# Antibody variants against a bacterial helix-turn-helix domain protein

The target, a bacterial helix-turn-helix domain protein: MLNEALRLMRVFHDMKQKELAEKLGISKSHLSEIESGKKVPTLALLNRYSEVFGIPVSSIMFFSENLNSGVKIEKARTFVSSKILALMKFIAERSGHTHAE

The starting antibody Fv, numbered sequentially along each chain: VH: QVQLVQSGAEVKKPGASVKVSCKAFGYTFINHDIHWVRQAPGQGLEWVGWISIRRDFTRYAQKFQGRVTMTRDTSISTAYMELSRLRSDDTAVYYCARDGPDDDDILDSWGQGTMVTVSS VL: DIQMTQSPSSVSASVGDRVTIACQASQYISNYLNWYQQRPGKAPQLLIYAASNLHSGVPSRFSGSGSGTDFTLTINSLQPEDFATYYCQQDDKLPHTFGGGTKLEIK

The predicted pose of the binder on its target:
């Protein structure tokens, strides 16, 4: 789920909503609606996420699609940023939702 | 108990700079951000800016952009606001205030204020 | 920037009266609205956060309501210590702007 992926990207970078909202140029209420799933971010806003976190949009989408699945990290390593692979491993170690090889 | 203790009153001439300190007590300094708010005599409250203590990241109201610098020293739990190129309409009480925990921007504790007077 | 319009700018009232203060945001801010009380010569103090939540130690005669753009602070049964200036502030988007204030005076 894209909203969960975007929220976890923020949380794992130890960033408050007010900080990310400022960096994205949106309000806290808008960011909260995105992270709760009430609003879908535009492609322009996803590009801003990519700039802020240094993570390509394609890697963000991969993370979103595999957040609650058992995708093996070895299969993903050639297509996604190392930041996303580290996030997936971190989540797998703590939640049990995503499995690493 | 949370407490913010500010430096004493300052009298400055136009064109000078002032640096106000805000020392924090009773909480983990890097877990809360600091906002600076001013109040001209007989006037309302005006937000000056904000500093993320953990990230050392700042944001200033547009009218202060280029004249204000907010910093902190985590080793002594102290935040600073420096305002340069002072003019008479900068005469105000300057407050530091702590935000609430987590993602709150609620100013739940305020310093006593620092009067800055700019006069020729 | 989000502009905050507070009304009235001043109000005269007696002990025991009920007073209502309005605050309007120039754009939608959900419930990201706080109220502060400032007694003469003192720093502001948090009164209400998130539009309707009383800060710790605030008497129950204070209440807040509203969402979106229109907000209200209500003080029931005014006490002598309630004669102060009241400010609303939005914390939805930086810069976190204040209303112009409402001075509550003894009639």
């Amino acid at each position: 789920m894209l909203n969960e992926a975007l929220r976890l990207m923020r949380v794992f970078h130890d960033m408050k909503q007010k900080e990310l909202a400022e960096k994205l140029g949106i309000s806290k209420s808008h960011l909260s609606e995105i992270e709760s799933g009430k609003k879908v971010p535009t492609l322009a806003l996803l590009n801003r996420y990519s700039e802020v976190f240094g993570i390509p949009v394609s890697s963000i989408m991969f993370f979103s699609e595999n957040l609650n699945s058992g995708v093996k990290i070895e299969k993903a390593r050639t297509f996604v940023s190392s930041k996303i692979l580290a996030l997936m491993k971190f989540i797998a170690e703590r939640s049990g939702h995503t499995h690493a090889e | 108990q949370v407490q913010l203790v500010q430096s004493g009153a300052e009298v400055k001439k136009p064109g000078a700079s002032v640096k106000v300190s805000c020392k924090a007590f009773g909480y983990t300094f890097i877990n809360h951000d600091i906002h600076w708010v001013r109040q001209a005599p007989g006037q309302g409250l005006e937000w000056v800016g904000w500093i993320s203590i953990r990230r050392d990241f700042t944001r200033y109201a547009q009218k202060f952009q280029g004249r204000v610098t907010m910093t902190r020293d985590t080793s002594i739990s102290t935040a600073y606001m420096e305002l340069s190129r002072l003019r008479s309409d900068d005469t105000a009480v300057y407050y530091c205030a702590r935000d609430g925990p987590d993602d709150d921007d609620i100013l739940d504790s305020w310093g006593q204020g620092t009067m800055v007077t700019v006069s020729s | 920037d989000i502009q905050m319009t507070q009304s009235p700018s001043s109000v005269s009232a007696s002990v025991g009266d009920r007073v209502t203060i309005a605050c309007q945001a120039s754009q939608y801010i959900s419930n990201y609205l706080n109220w502060y009380q400032q007694r003469p010569g003192k720093a502001p103090q948090l009164l209400i956060y998130a539009a309707s939540n009383l800060h710790s130690g605030v008497p129950s005669r204070f209440s807040g309501s509203g969402s979106g753009t229109d907000f209200t602070l209500t003080i029931n049964s005014l006490q002598p210590e309630d004669f102060a200036t009241y400010y609303c502030q939005q914390d939805d988007k930086l810069p976190h702007t204040f209303g112009g204030g409402t001075k509550l005076e003894i009639k």

Every structure and effect on binding described here is a computed prediction, not a measurement.

## CDR-L3 and the heavy-chain loops

Consider heavy-chain D102G with light-chain L94V, where Asp102 grazes target Lys16 and Leu94 rests against target Glu22. Does the pair raise, lower or preserve predicted binding?

It raises it, and this variant becomes the working design. Gly102 and Val94 keep the same contacts, while heavy-chain Trp50 now reaches target Glu22. A smaller side chain at 94 or a more flexible CDR-H3 may improve the fit, but the two effects cannot be separated.

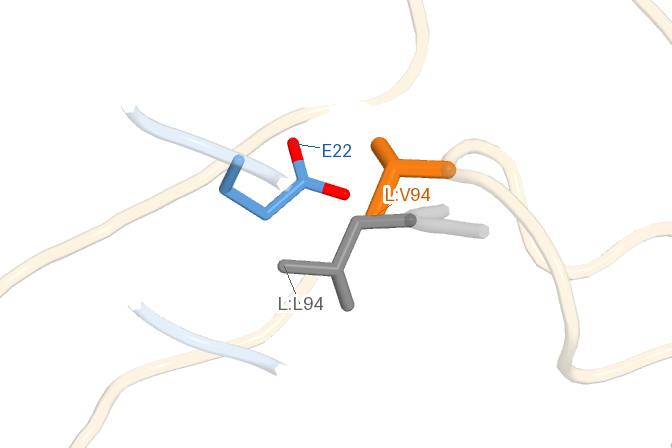
Light-chain L94V beside target Glu22, with the old side chain gray, the new one orange and target residues blue. Only one of the repeated predictions is pictured each time, with dashes for its possible hydrogen bonds; the discussion ignores those that don't recur across predictions.

Heavy-chain Arg59 forms a salt bridge with target Glu22, which light-chain Val94 also touches. With heavy-chain R59T and light-chain V94E, would you expect a stronger or weaker binder?

Neither; the prediction is comparable, and the working design stays. Both new residues touch target Glu22, but the salt bridge is gone and Glu94 brings a like charge close. The contacts do not explain why this costs so little.

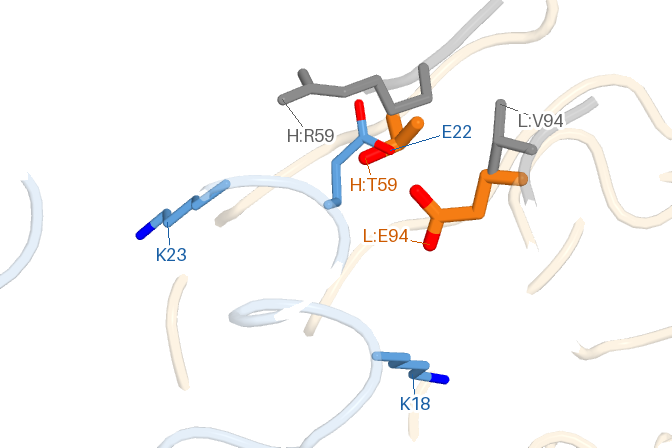
Heavy-chain R59T and light-chain V94E with target Lys18, Glu22 and Lys23.

Light-chain Asp91 and Asp92 hydrogen-bond to target Lys28 through their backbones, and Asp92 also bonds to target Ser29. Light-chain D91Y/D92N: keep or toss?

Either. Predicted binding is about the same, so the pair is not carried forward. Tyr91 only brushes target Lys28, but Asn92 reproduces the aspartate's hydrogen bonds. Position 92 seems to depend more on shape and hydrogen bonding than on charge.

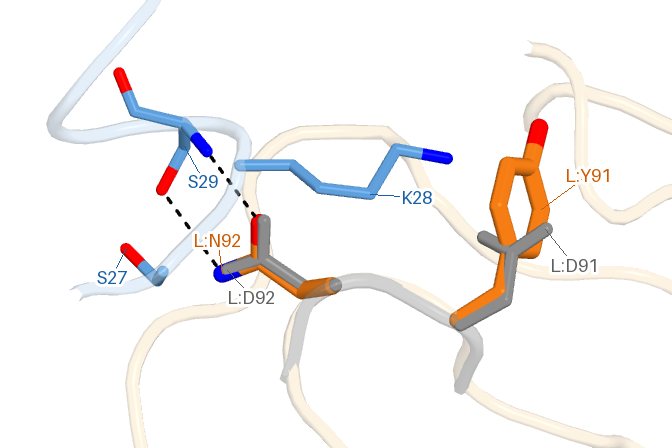
Light-chain D91Y/D92N with target Ser27, Lys28 and Ser29.

Light-chain Lys93 lies against target Ser27, while light-chain His96 has no steady contact. Does K93E/H96L make a better or a worse binder?

A worse one, by prediction, and it is set aside. Glu93 still meets target Ser27, Leu96 finds no steady partner, and heavy-chain Trp50 loses target Glu22. Either the charge reversal or the loss of the histidine ring could be responsible.

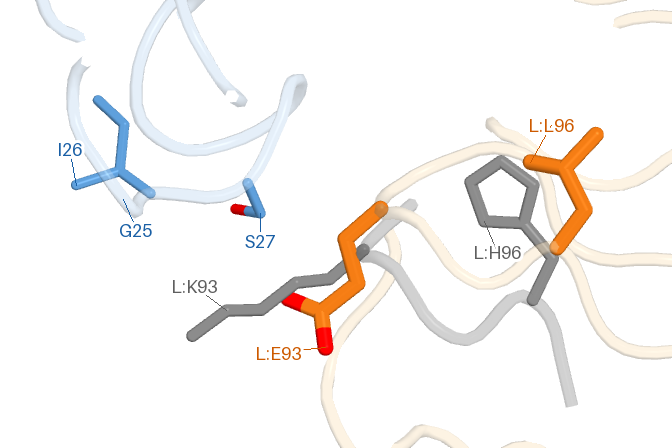
Light-chain K93E/H96L with target Gly25, Ile26 and Ser27.

## CDR-L1 and CDR-L3 near target Ser29

Consider light-chain Y32H/P95R. Tyr32 covers target Lys28 and Ser29, and Pro95 makes no lasting contact. Does predicted binding rise, fall or hold?

It falls, and the working design stays. Arg95 gains a salt bridge with target Glu22, but heavy-chain Trp50 loses that residue and His32 no longer covers target Ser29. The new ion pair may not repay the lost packing, or the loss of a proline that probably shapes CDR-L3.

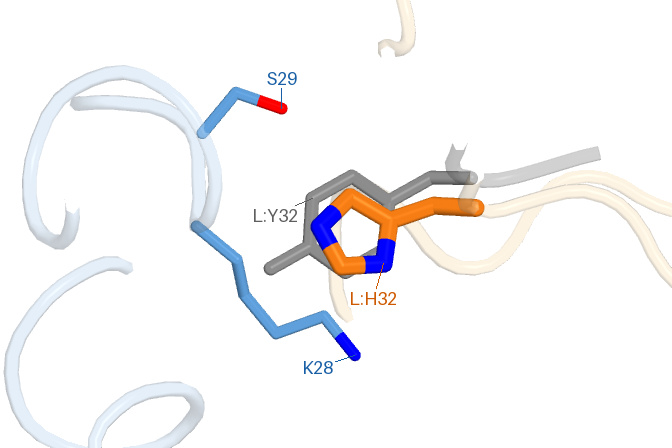
Light-chain Y32H with target Lys28 and Ser29.

Light-chain Tyr28 skims target Ser29 and Glu33, and light-chain Asp92 bonds to target Lys28 and Ser29. If Y28T/D92N were made, would you call the result stronger or weaker?

Neither; modelled binding is comparable, and nothing is carried forward. Thr28 has no steady contact, suggesting that the tyrosine's light touch adds little. Asn92 again preserves the hydrogen bonds.

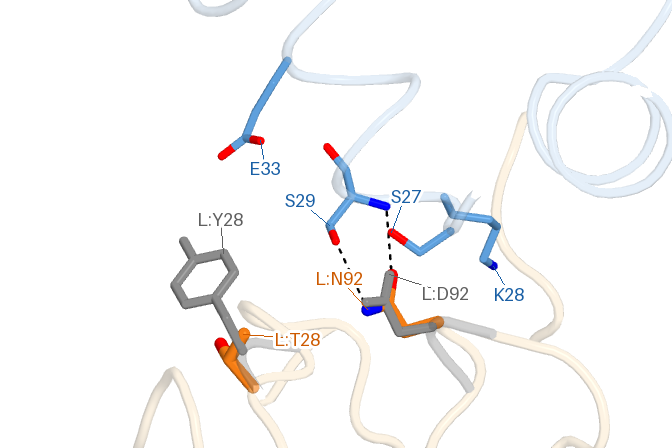
Light-chain Y28T/D92N with target Ser27, Lys28, Ser29 and Glu33.

## The heavy-chain loops and light-chain position 92

Heavy-chain Arg59 pairs with target Glu22, while light-chain Asp92 holds target Lys28 and Ser29. Heavy-chain R59N with light-chain D92M: keep or toss?

Toss; predicted binding worsens sharply. The antibody can no longer be placed reliably, so its new contacts are unknown. Since an earlier variant tolerates losing Arg59, suspicion falls on Met92, which is longer than aspartate and lacks its hydrogen-bonding oxygens.

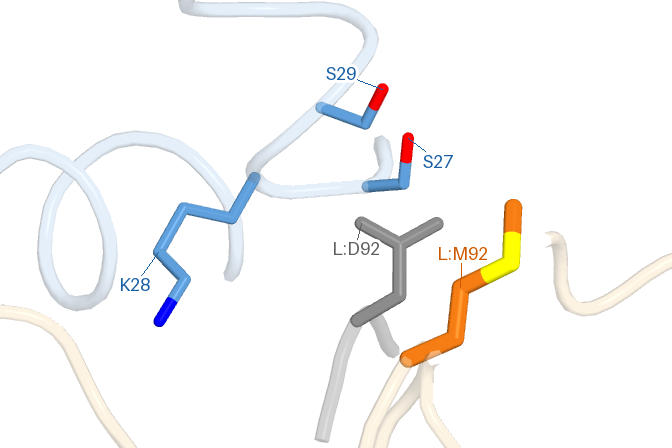
Light-chain D92M with target Ser27, Lys28 and Ser29.

Heavy-chain Arg55 forms a salt bridge with target Glu19 and bonds to the backbone of target Asp14. Heavy-chain Asp103 sits against target Lys16 and Gln17, bonding to the latter's backbone. Would you judge R55W/D103Q a better or a worse binder?

A far worse one in the prediction, so it is dropped. No dependable bound structure emerges. Tryptophan may be too bulky for this polar patch, or glutamine may disrupt the short, acidic side chain's contacts at 103.

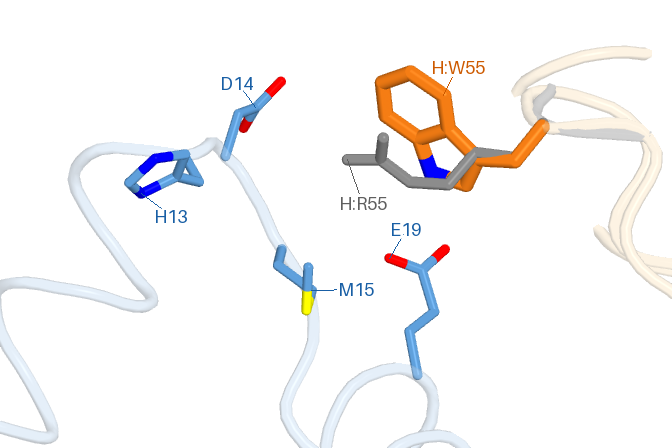
Heavy-chain R55W, laid onto the working design's pose, with target His13, Asp14, Met15 and Glu19.

Consider heavy-chain N31Q with light-chain D92F. Asn31 just reaches target Lys16, and Asp92 bonds to target Lys28 and Ser29. Does the pair raise, lower or preserve computed binding?

It lowers it greatly and is discarded, with the binding geometry left uncertain. N31Q is a mild substitution at a marginal contact, so the likelier cause is a nonpolar ring replacing the hydrogen-bonding side chain at 92.

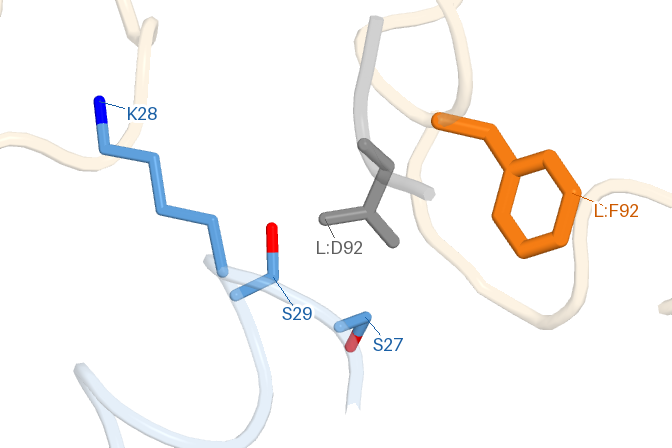
Light-chain D92F with target Ser27, Lys28 and Ser29.

Heavy-chain D103Q with light-chain D92H replaces the aspartates that bond to target Gln17 and Ser29, respectively. Would the result be stronger or weaker?

Much weaker, as modelled, and it is not kept. There is no trustworthy pose to inspect. Histidine is polar, but its ring may not fit where aspartate and asparagine do. D103Q also appears in another steep decline, so either substitution could be to blame.

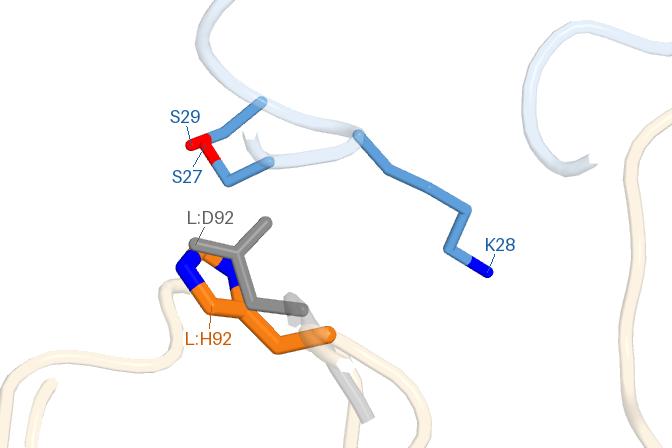
Light-chain D92H with target Ser27, Lys28 and Ser29.

## The target surface from Lys18 to Ser29

Light-chain Lys93 touches target Ser27, and light-chain Val94 touches target Glu22. K93E/V94L, which restores the starting leucine: keep or toss?

Toss; predicted binding worsens. Both residues keep their partners, so the contacts offer no clear explanation. The result agrees with the first variant in suggesting that valine suits position 94 better than leucine, though Glu93 may contribute.

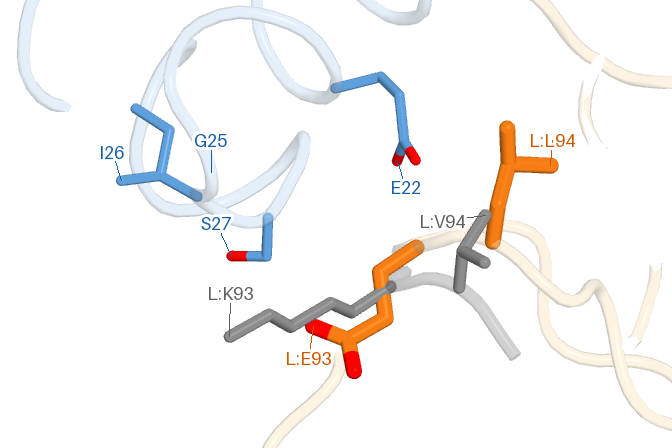
Light-chain K93E/V94L with target Glu22, Gly25, Ile26 and Ser27.

Heavy-chain Phe57 leans on target Glu22, and light-chain Ser30 grazes target Ser29. Does heavy-chain F57M with light-chain S30R give a better or a worse binder?

A worse predicted binder, so the working design stands. Met57 spreads over target Glu19, Glu22 and Lys23, and Arg30 hydrogen-bonds to target Ser32, while heavy-chain Trp50 loses target Glu22. Added contacts need not help, perhaps because fixing flexible side chains in place carries a cost.

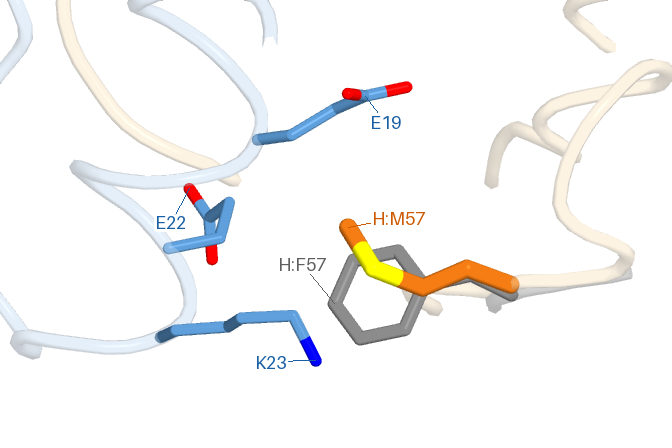
Heavy-chain F57M with target Glu19, Glu22 and Lys23.

Consider heavy-chain D33W with light-chain D92Y. Asp33 forms a salt bridge with target Lys18, and Asp92 bonds to target Lys28 and Ser29. Does expected binding rise, fall or hold?

It falls steeply, and the variant is dropped. No reliable complex is predicted. Tryptophan cannot balance the lysine's charge, and both rings may crowd sites suited to short polar groups, though their separate effects are unknown.

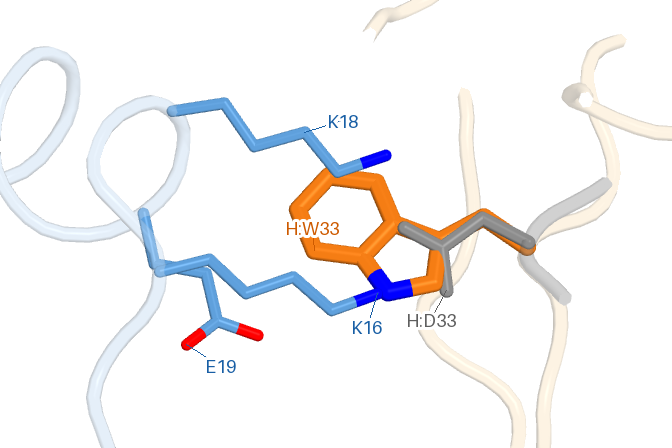
Heavy-chain D33W, laid onto the working design's pose, with target Lys16, Lys18 and Glu19.

Heavy-chain Ile30 has no steady contact, and light-chain Lys93 meets target Ser27. With heavy-chain I30T and light-chain K93E, would you expect stronger or weaker binding?

Neither; the prediction is comparable, and the working design stays. Thr30 remains without a partner, and Glu93 keeps target Ser27. Unless I30T hides a penalty, K93E is tolerated, which points to light-chain H96L and V94L as the likelier causes of the earlier declines that include it.

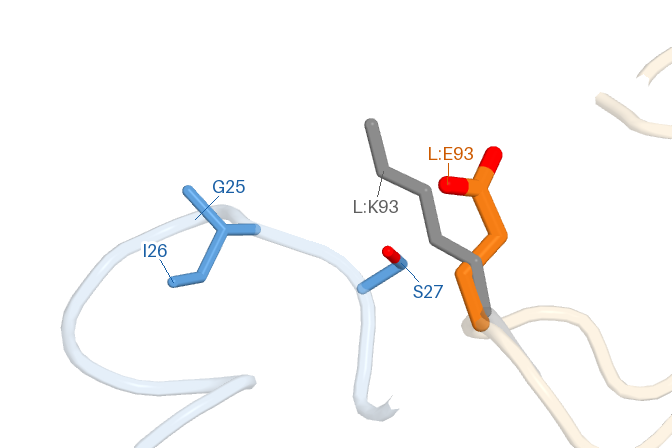
Light-chain K93E with target Gly25, Ile26 and Ser27.

Heavy-chain Phe57 contacts target Glu22, and light-chain Tyr32 covers target Lys28 and Ser29. Heavy-chain F57H with light-chain Y32L: keep or toss?

Either. Computed binding is about the same, and neither is adopted. His57 shifts to target Glu19, while Leu32 keeps both of the tyrosine's partners, as histidine at that position does not. Coverage may matter more at 32 than an aromatic ring.

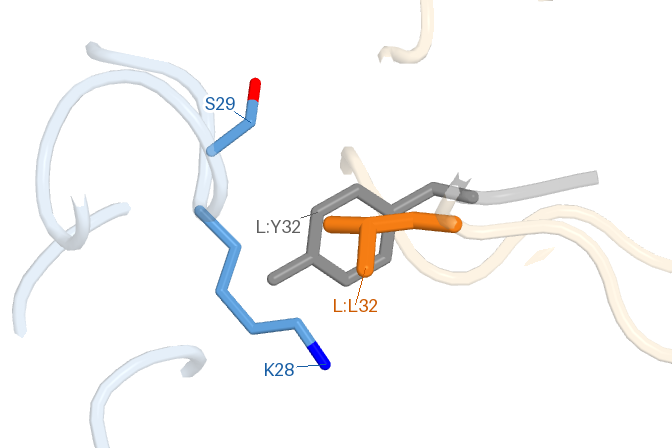
Light-chain Y32L with target Lys28 and Ser29.

## CDR-H2 and CDR-L3 along the target helix

Heavy-chain Arg55 engages target Glu19 and the backbone of target Asp14, while light-chain Val94 rests on target Glu22. Would you judge heavy-chain R55S with light-chain V94I a better or a worse binder?

A better one, by prediction, and it becomes the working design. Ser55 replaces the salt bridge to target Glu19 with a hydrogen bond, heavy-chain Arg54 settles against target Asp14, and Ile94 keeps target Glu22. A small polar residue may fit position 55 more easily than arginine or tryptophan, though isoleucine could share the credit.

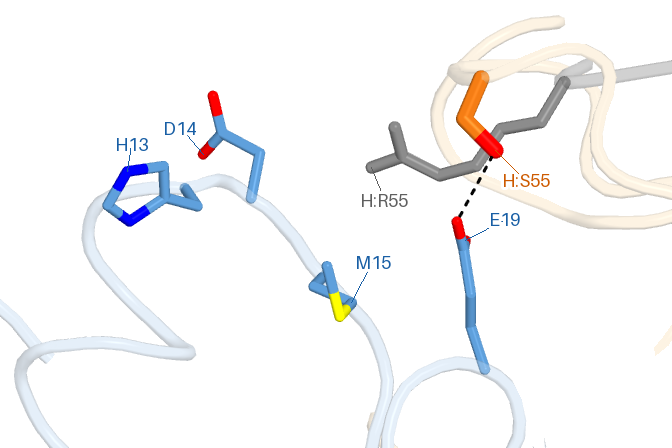
Heavy-chain R55S with target His13, Asp14, Met15 and Glu19.

Consider light-chain I94V/H96W, where Ile94 touches target Glu22 and His96 now just brushes target Lys18. Does it raise, lower or preserve predicted binding?

It raises it, and both substitutions are kept. Trp96 and heavy-chain His35 now press against target Lys18. Val94 keeps target Glu22, and heavy-chain Trp50 regains it. Since valine only restores an earlier residue, the likelier cause is the large indole ring filling space beside the lysine's hydrocarbon stem, though no variant tests it alone.

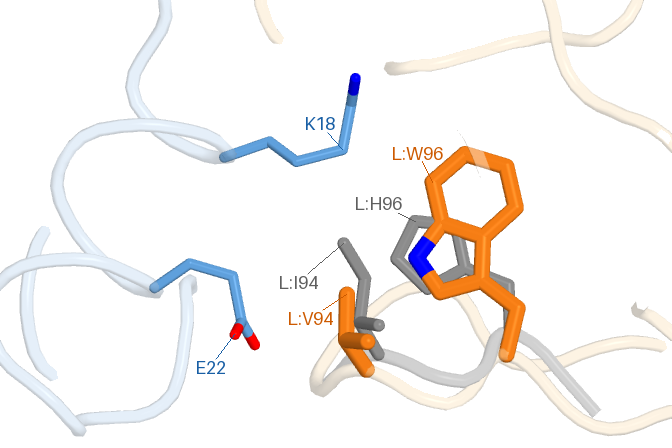
Light-chain I94V/H96W with target Lys18 and Glu22.

## The whole interface

The best design overall carries heavy-chain R55S/D102G and light-chain L94V/H96W. It is predicted to bind far better than the start, with moderate confidence in the modelled interface.

Its sequence: VH: QVQLVQSGAEVKKPGASVKVSCKAFGYTFINHDIHWVRQAPGQGLEWVGWISIRSDFTRYAQKFQGRVTMTRDTSISTAYMELSRLRSDDTAVYYCARDGPGDDDILDSWGQGTMVTVSS VL: DIQMTQSPSSVSASVGDRVTIACQASQYISNYLNWYQQRPGKAPQLLIYAASNLHSGVPSRFSGSGSGTDFTLTINSLQPEDFATYYCQQDDKVPWTFGGGTKLEIK

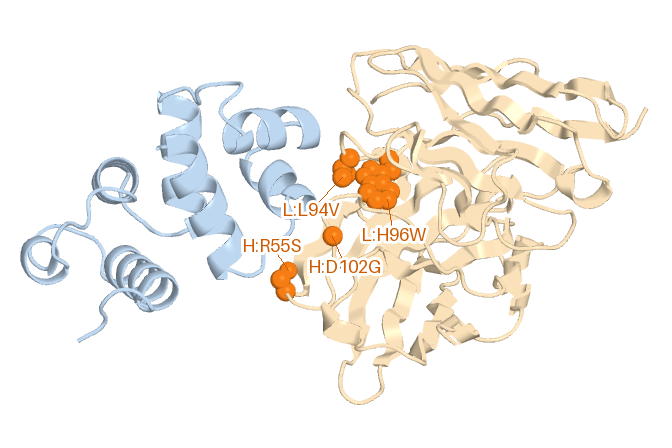
The final complex, with the target pale blue, the binder pale orange and side chains that differ from the start as orange spheres.

The predictions favor short acidic side chains facing the target's basic residues. Heavy-chain Asp33, Asp99 and Asp105 pair with target Lys18, and the latter two also with target Lys16. Heavy-chain Asp103 meets target Arg10, while heavy-chain Asp105 and light-chain Asp91 meet target Lys28. Aromatic packing around target Lys18 comes from heavy-chain Trp50 and His35 and light-chain Trp96.

They also favor aspartate or asparagine at light-chain 92, bonded to target Lys28 and Ser29, with tyrosine or leucine at light-chain 32 covering the same pair. Compact residues accompany the gains: serine at heavy-chain 55, glycine at heavy-chain 102, and valine or isoleucine at light-chain 94.

The predictions argue against larger side chains at light-chain 92, tryptophan at heavy-chain 33 or 55, and glutamine at heavy-chain 103, although each is seen only alongside another substitution. They also caution against chasing a new salt bridge or hydrogen bond at the expense of existing packing.